Side-chain changes in a minibinder against a Brevibacillus brevis HEAT repeat protein

This site on the HEAT repeat domain-containing protein of Brevibacillus brevis posed a mixed chemical problem. Aromatic and aliphatic side chains lay among acidic and basic ones, across helices and loops, so a binder had to cover greasy surface without leaving buried charges unpaired.

Target sequence: MDKNEFKNELPSNYEQLKISASRASNWRERLDAVEELGQWKNKQTIALLTNRMKNDAVYKVQEAAFRKLKEFGEDIQLPPRKKGADFEKWLENT

Starting binder, 73 residues: SAAAFAKRFSEILKNSYSDDAPDKATVALRSGFKEFGKKKLLAMLRILFRENPKTSDELKGAVGNELLRMFSQ

Modelled complex:
Amino acid sequence: MDKNEFKNELPSNYEQLKISASRASNWRERLDAVEELGQWKNKQTIALLTNRMKNDAVYKVQEAAFRKLKEFGEDIQLPPRKKGADFEKWLENT
Amino acid sequence: SAAAFAKRFSEILKNSYSDDAPDKATVALRSGFKEFGKKKLLAMLRILFRENPKTSDELKGAVGNELLRMFSQ
């Protein structure tokens, strides 16, 4: 059994997946692309997933990218998110 | 204009469960920060969220994260 369960090359549709992972108007499309890119472990997919984990507006996309990077064996941590109740209190005091 | 921002952002908050709401909010916040600065933007946001108490936790989280990002330079 192969110790690395991930494909190491780029998928044939990589350029489309890259576009979808950055789709500014549809976070669900970004999420789907992140899930697919997470099956292909290489320098390009790691960089793209890392950017989504750190910078995506939507926590679900950040979390999915984090999960895929952990499955790749990357040493990373997901920043804590603000809860809704904490946000309103923070907004009033800031 | 402040009225245009308030109308735009209120619409985003009213549709806070839509797939594009977090991204729309992020774009609006960046524009609002550039136009009004930190203090005025926060004052408008306090009113808008107070007027829209059913806004999703996911959208609130996205707004909070973007504000922190913008204010940390």
């Amino acid at each position: 059994m192969d110790k690395n369960e991930f494909k190491n090359e780029l998928p044939s549709n990589y350029e489309q997946l890259k576009i979808s992972a950055s789709r500014a108007s549809n976070w669900r499309e970004r999420l789907d692309a992140v899930e697919e890119l997470g099956q292909w472990k290489n320098k390009q997919t790691i960089a793209l997933l890392t950017n989504r984990m750190k910078n995506d507006a939507v926590y679900k996309v950040q979390e999915a990218a984090f999960r895929k990077l952990k499955e790749f064996g990357e040493d990373i941590q997901l920043p804590p998110r603000k809860k809704g109740a904490d946000f309103e209190k923070w907004l009033e005091n800031t | 204009s402040a009225a245009a921002f308030a109308k735009r952002f209120s619409e985003i908050l009213k549709n806070s469960y839509s797939d594009d709401a977090p991204d729309k909010a992020t774009v609006a916040l960046r524009s609002g920060f550039k136009e009004f600065g930190k203090k005025k933007l926060l004052a408008m946001l306090r009113i808008l969220f107070r007027e829209n108490p059913k806004t999703s936790d996911e959208l609130k989280g996205a707004v909070g994260n973007e504000l922190l990002r913008m204010f940390s330079q």

All structures were predicted, and each effect came from comparing computed assessments of the interface, not from measurement. Every change was made in the binder, and each mutant was built from and compared with the best design so far. Changes were carried forward only where stated.

1. P to R at position 22, L to I at position 42 and L to M at position 45 were together predicted to weaken binding. P22 had rested against target W27 and V58, L42 against target T94, and L45 against target L91. The mutant could not be placed reliably, leaving the cause unresolved.

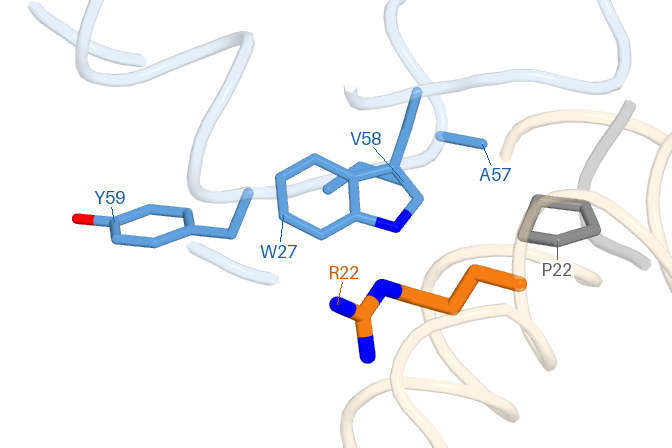
P to R at position 22, with the old side chain gray, the new one orange, and target W27, A57, V58 and Y59 blue. The close-ups each come from a single predicted structure, whose polar contacts are dashed; some don't hold up in repeat predictions, and the text doesn't count them.

2. R to H at position 46 left predicted binding about the same. Histidine still touched target E92 but lost arginine's hydrogen bonds to the backbone of target L91 and T94. Binder L45 also left target L91, and binder R50 lost its salt bridge to target E92, suggesting that these contacts were dispensable here.

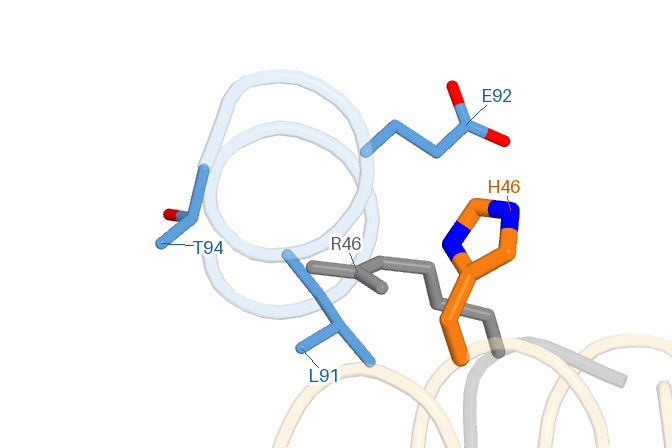
R to H at position 46, beside target L91, E92 and T94.

3. Weaker binding was predicted for V to E at position 27, R to K at position 46 and R to D at position 69. No dependable pose emerged. Binder V27 had lacked a steady contact, while R69 had grazed target D56, so repulsion between two aspartates was one possible cause.

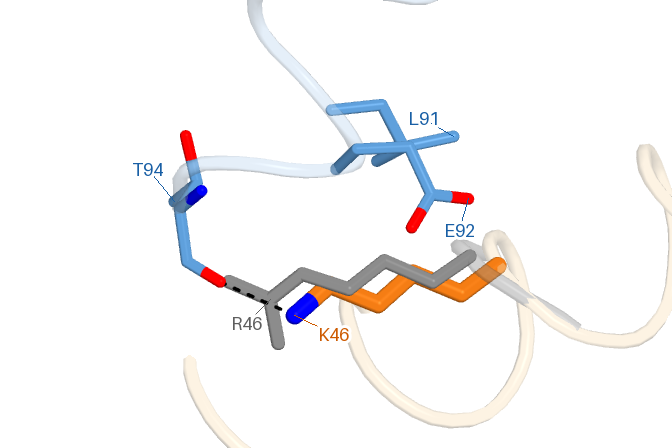
R to K at position 46, beside target L91, E92 and T94.

4. D to T at position 57 had little predicted effect on binding. Threonine settled against target G84, which aspartate had only brushed, and binder N65 reached target R81. Binder K60 lost its contact with target G84, perhaps offsetting these gains.

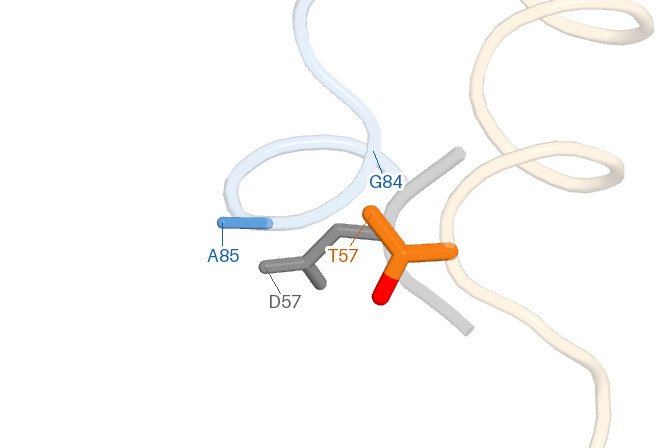
D to T at position 57, near target G84 and A85.

5. D to S at position 57 with L to I at position 68 was predicted to leave binding much as it was. Serine, like aspartate, only skimmed target G84. Isoleucine gave up target K82 but kept target W90, so a similar hydrophobic side chain apparently sufficed.

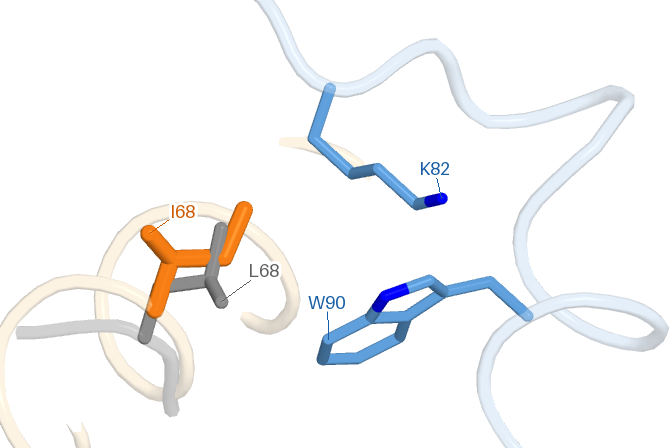
L to I at position 68, with target K82 and W90.

6. R to F at position 46 and R to E at position 69 were predicted to weaken binding. The mutant's placement was uncertain. A phenyl ring could not replace arginine's hydrogen bonds to the target backbone, and glutamate might have repelled target D56, but the two effects were not separated.

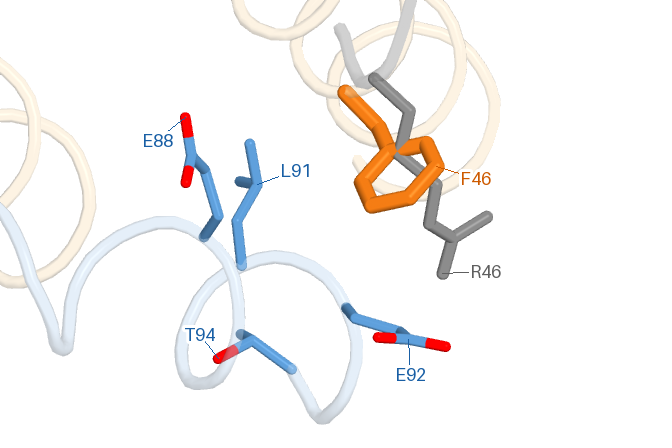
R to F at position 46, with target E88, L91, E92 and T94.

7. I to K at position 47 made no appreciable difference to predicted binding. Neither side chain held a steady contact with the target, and a new hydrogen bond from binder N65 to target Q62 brought no evident benefit.

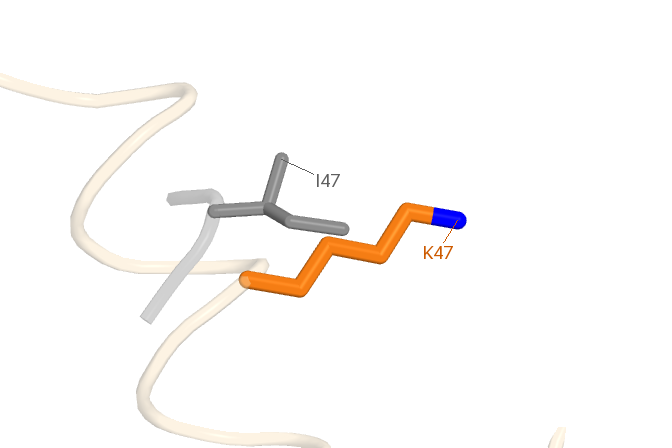
I to K at position 47, with no target residue close enough to draw.

8. Predicted binding held steady with K to R at position 24 and R to K at position 46. Position 24 stayed out of the interface. K46 kept the contact with target L91 and the hydrogen bond to the backbone of target T94, preserving part of arginine's role, while binder F71 met target W90.

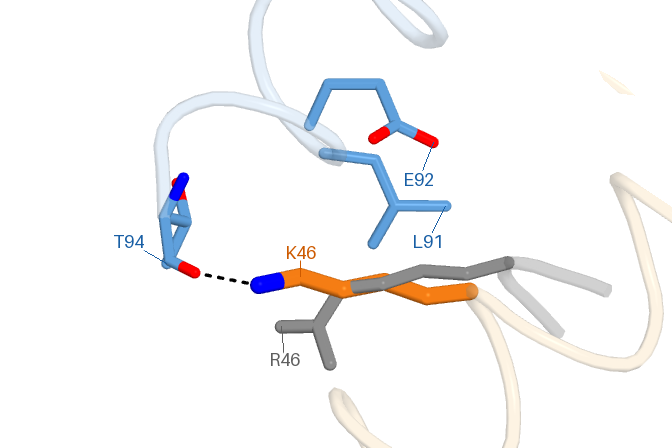
R to K at position 46, near target L91, E92 and T94.

9. S to D at position 18 and E to A at position 58 were predicted to be roughly neutral for binding. Their faint contacts with target W27 and target K60, respectively, disappeared. Binder P22 traded target W27 for A57, binder L68 left target W90, and binder D23 approached the like-charged target D56, all without clear net cost.

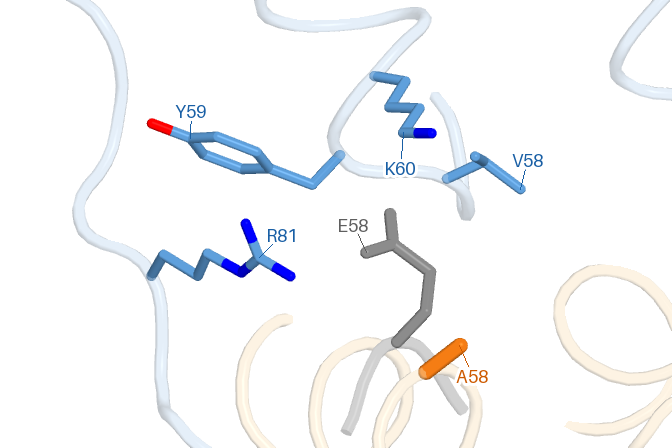
E to A at position 58, with target V58, Y59, K60 and R81.

10. E to D at position 58 was predicted neither to strengthen nor to weaken binding. The shorter acid exchanged a glancing contact with target K60 for a salt bridge to target R81. Such pairs often gain little, since both charges must shed water.

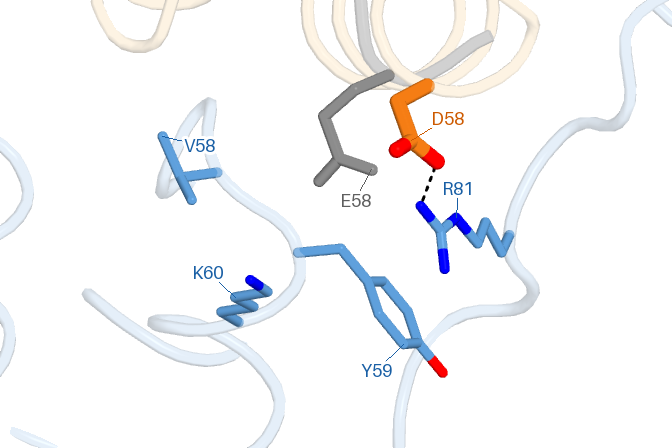
E to D at position 58, with target V58, Y59, K60 and R81.

11. R to Y at position 46, F to W at position 49 and A to Y at position 62 were predicted to weaken binding. F49 had lain against target F87 and L91, and A62 had just reached target A57. The larger rings may have crowded the interface, though no reliable pose was available to confirm this.

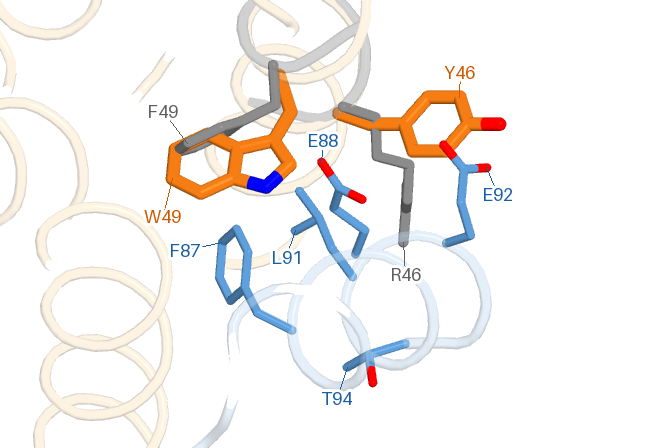
R to Y at position 46 and F to W at position 49, laid onto the earlier design's pose near target F87, E88, L91, E92 and T94.

12. R to K at both positions 46 and 50 left predicted binding essentially unchanged. K46 again held target L91 and the backbone of T94. K50 lost the salt bridge to target E92, further evidence that this pair contributed little.

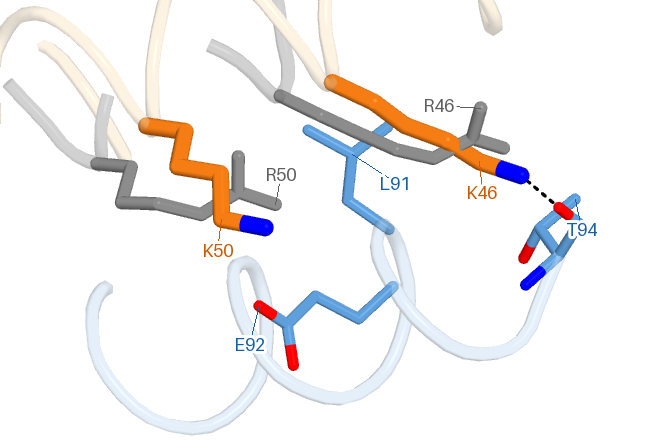
R to K at positions 46 and 50, beside target L91, E92 and T94.

13. F to Y at position 33 and R to N at position 69 were predicted to strengthen binding, and both were carried forward. Position 33 had no steady target contact, and position 69 merely shifted its light touch from target D56 to N55. Binder P22 left target W27, while binder D23 moved from target A24 to S25 and N26, hydrogen bonding to the latter's backbone. A better fit to this loop may have helped, but neither change could be credited alone.

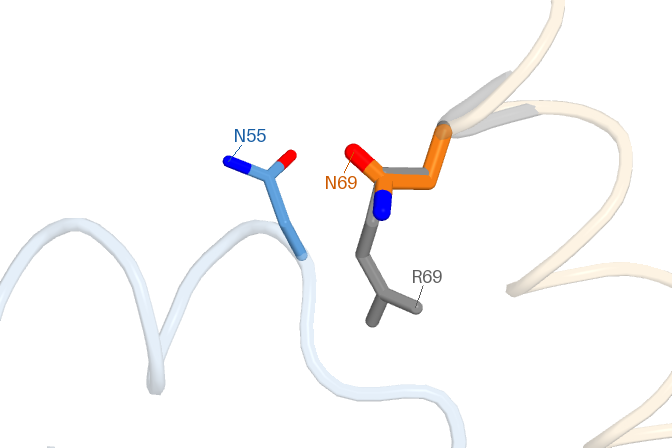
R to N at position 69 near target N55, with the old binder laid onto the new pose.

14. D to P at position 23, A to R at position 62 and N to S at position 65 were predicted to weaken binding greatly. D23 had bonded to the backbone of target N26 and W27 and paired with target R30, roles proline could not fill. A62 and N65 had both lain against target A57, with N65 bonding to its backbone. Without a trustworthy pose, any of the changes could have been responsible.

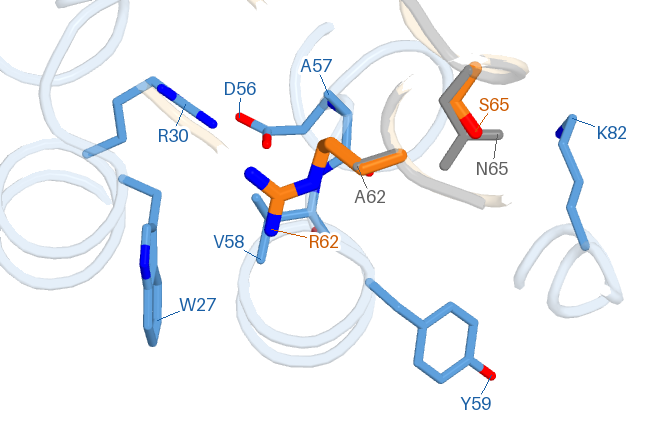
N to S at position 65 and A to R at position 62, laid onto the earlier design's pose among target residues including W27, R30, D56 and A57.

15. I to V at position 12 was predicted to strengthen binding and joined the best design so far. Neither residue, in the binder's first helix, steadily touched the target, so the contacts did not explain the gain.

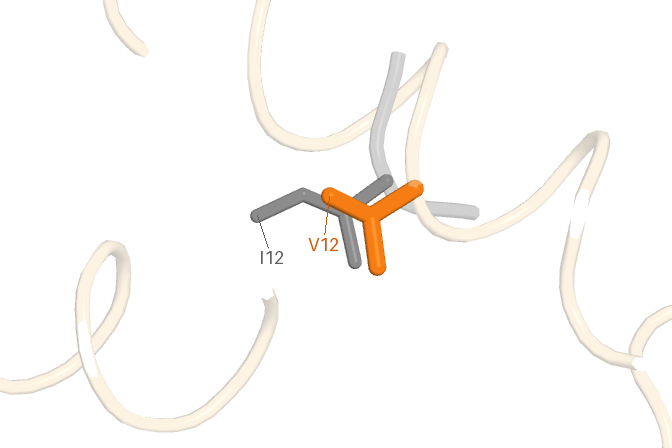
I to V at position 12, with no target residue close enough to draw.

16. S to G at position 18 was predicted to weaken binding. This binder loop position had no steady target contact before or after. Glycine may have made the loop more flexible next to binder D19, a salt-bridge partner of target R28.

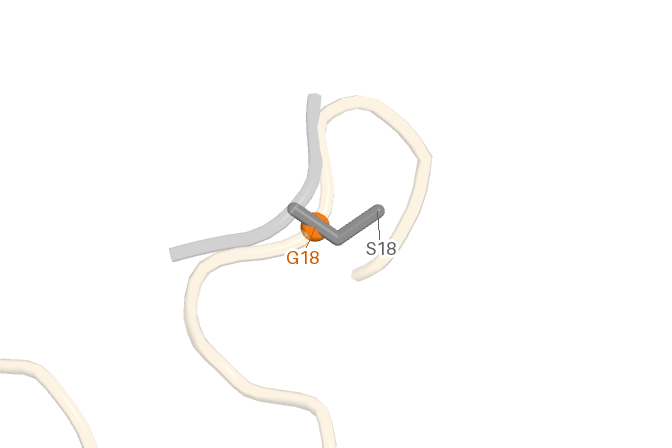
S to G at position 18, with no target residue near enough to show.

17. Much stronger binding was predicted for R to I at position 8, E to D at position 58 and G to F at position 64, and all were kept. Where glycine had scarcely reached target F87, F64 on the fourth helix nestled among target K82, D86, F87 and W90. Binder L42 also gained target W90. I8 made no steady contact, and D58 formed the bridge to target R81 that had been neutral in mutant 10. Filling a gap beside aromatic rings was therefore a plausible explanation, although F64 was never tested alone.

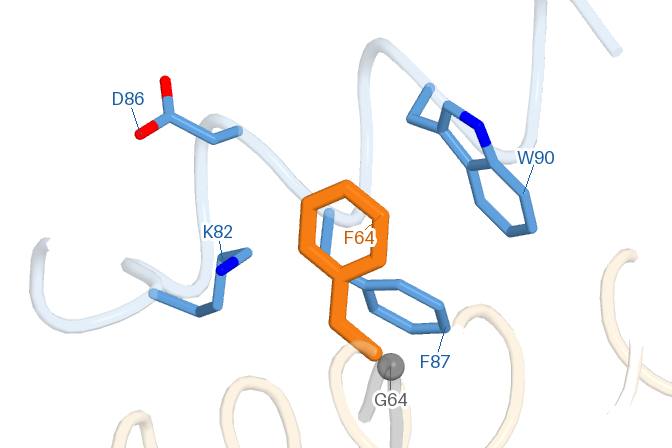
G to F at position 64, with target K82, D86, F87 and W90.

18. R to I at position 46 and F to Y at position 49 were predicted to weaken binding. Isoleucine touched target L91 but lost the backbone hydrogen bonds, and tyrosine kept target F87 but lost L91. Among other shifts, binder D23 parted from target R30. The losses suggested a poorer fit extending beyond the changed helix.

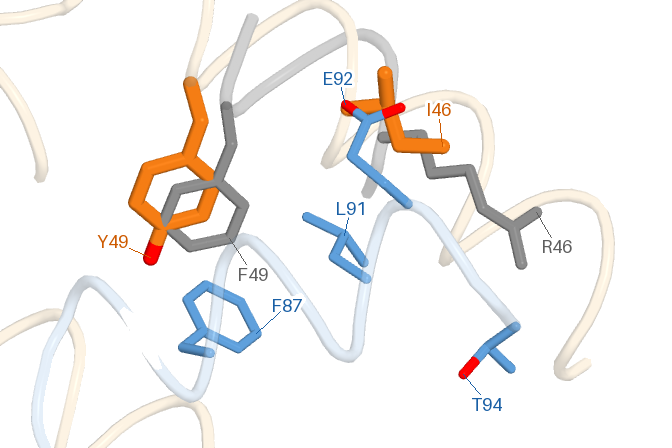
R to I at position 46 and F to Y at position 49, with target F87, L91, E92 and T94.

19. L to F at position 67 was predicted to weaken binding sharply. Leucine had contacted both target F87 and W90, whereas phenylalanine reached only W90. Binder F71 lost target W90 and binder D19 lost its packing against target W27, although binder N69 gained a hydrogen bond to the backbone of target N55. The rigid ring probably fitted poorly in a space suited to leucine.

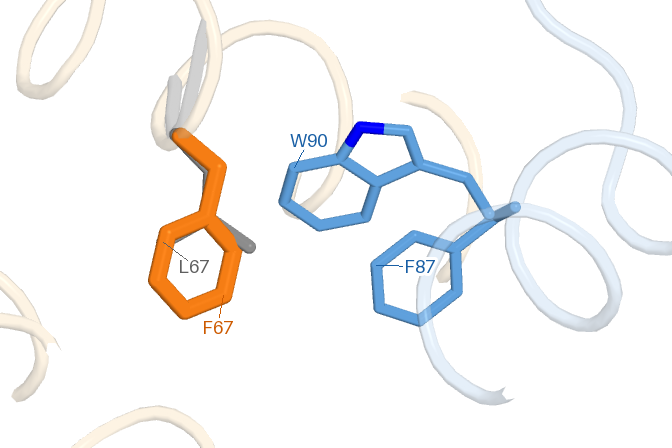
L to F at position 67, beside target F87 and W90.

Mutant 17 was the best design overall, with far stronger predicted binding than the starting binder. Its new residues were I8, V12, Y33, D58, F64 and N69.

Final sequence: SAAAFAKIFSEVLKNSYSDDAPDKATVALRSGYKEFGKKKLLAMLRILFRENPKTSDDLKGAVFNELLNMFSQ

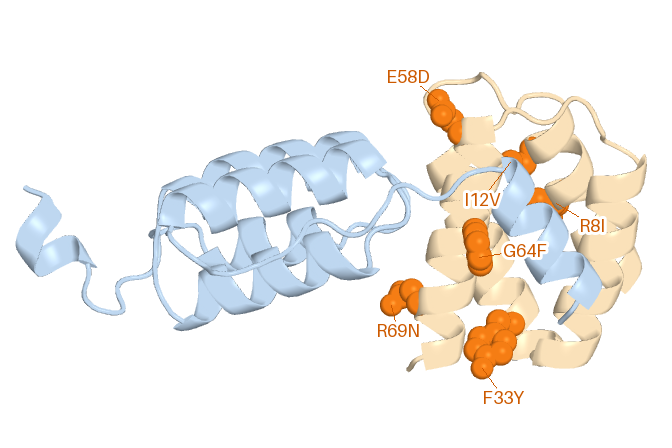
The final complex, with the target pale blue, the binder pale orange and side chains that differ from the start as orange spheres.

The predictions favored a closely fitted hydrophobic cover over target F87, W90 and L91: phenylalanine at binder positions 49 and 64 and leucine at 67, supported by binder L42, L45, V63, L68 and F71. On the polar side, they favored a design with binder D19 and D23 facing target R28 and R30, and a small A62 and hydrogen-bonding N65 against target A57. Binder position 46 accepted arginine, lysine or histidine, while the salt bridges from positions 50 and 58 appeared optional. The predictions disfavored phenylalanine at binder position 67 and glycine at 18. Less certainly, because these came only alongside other changes, they also argued against hydrophobic residues at 46, acids at 69, proline at 23 and larger side chains at 49 or 62.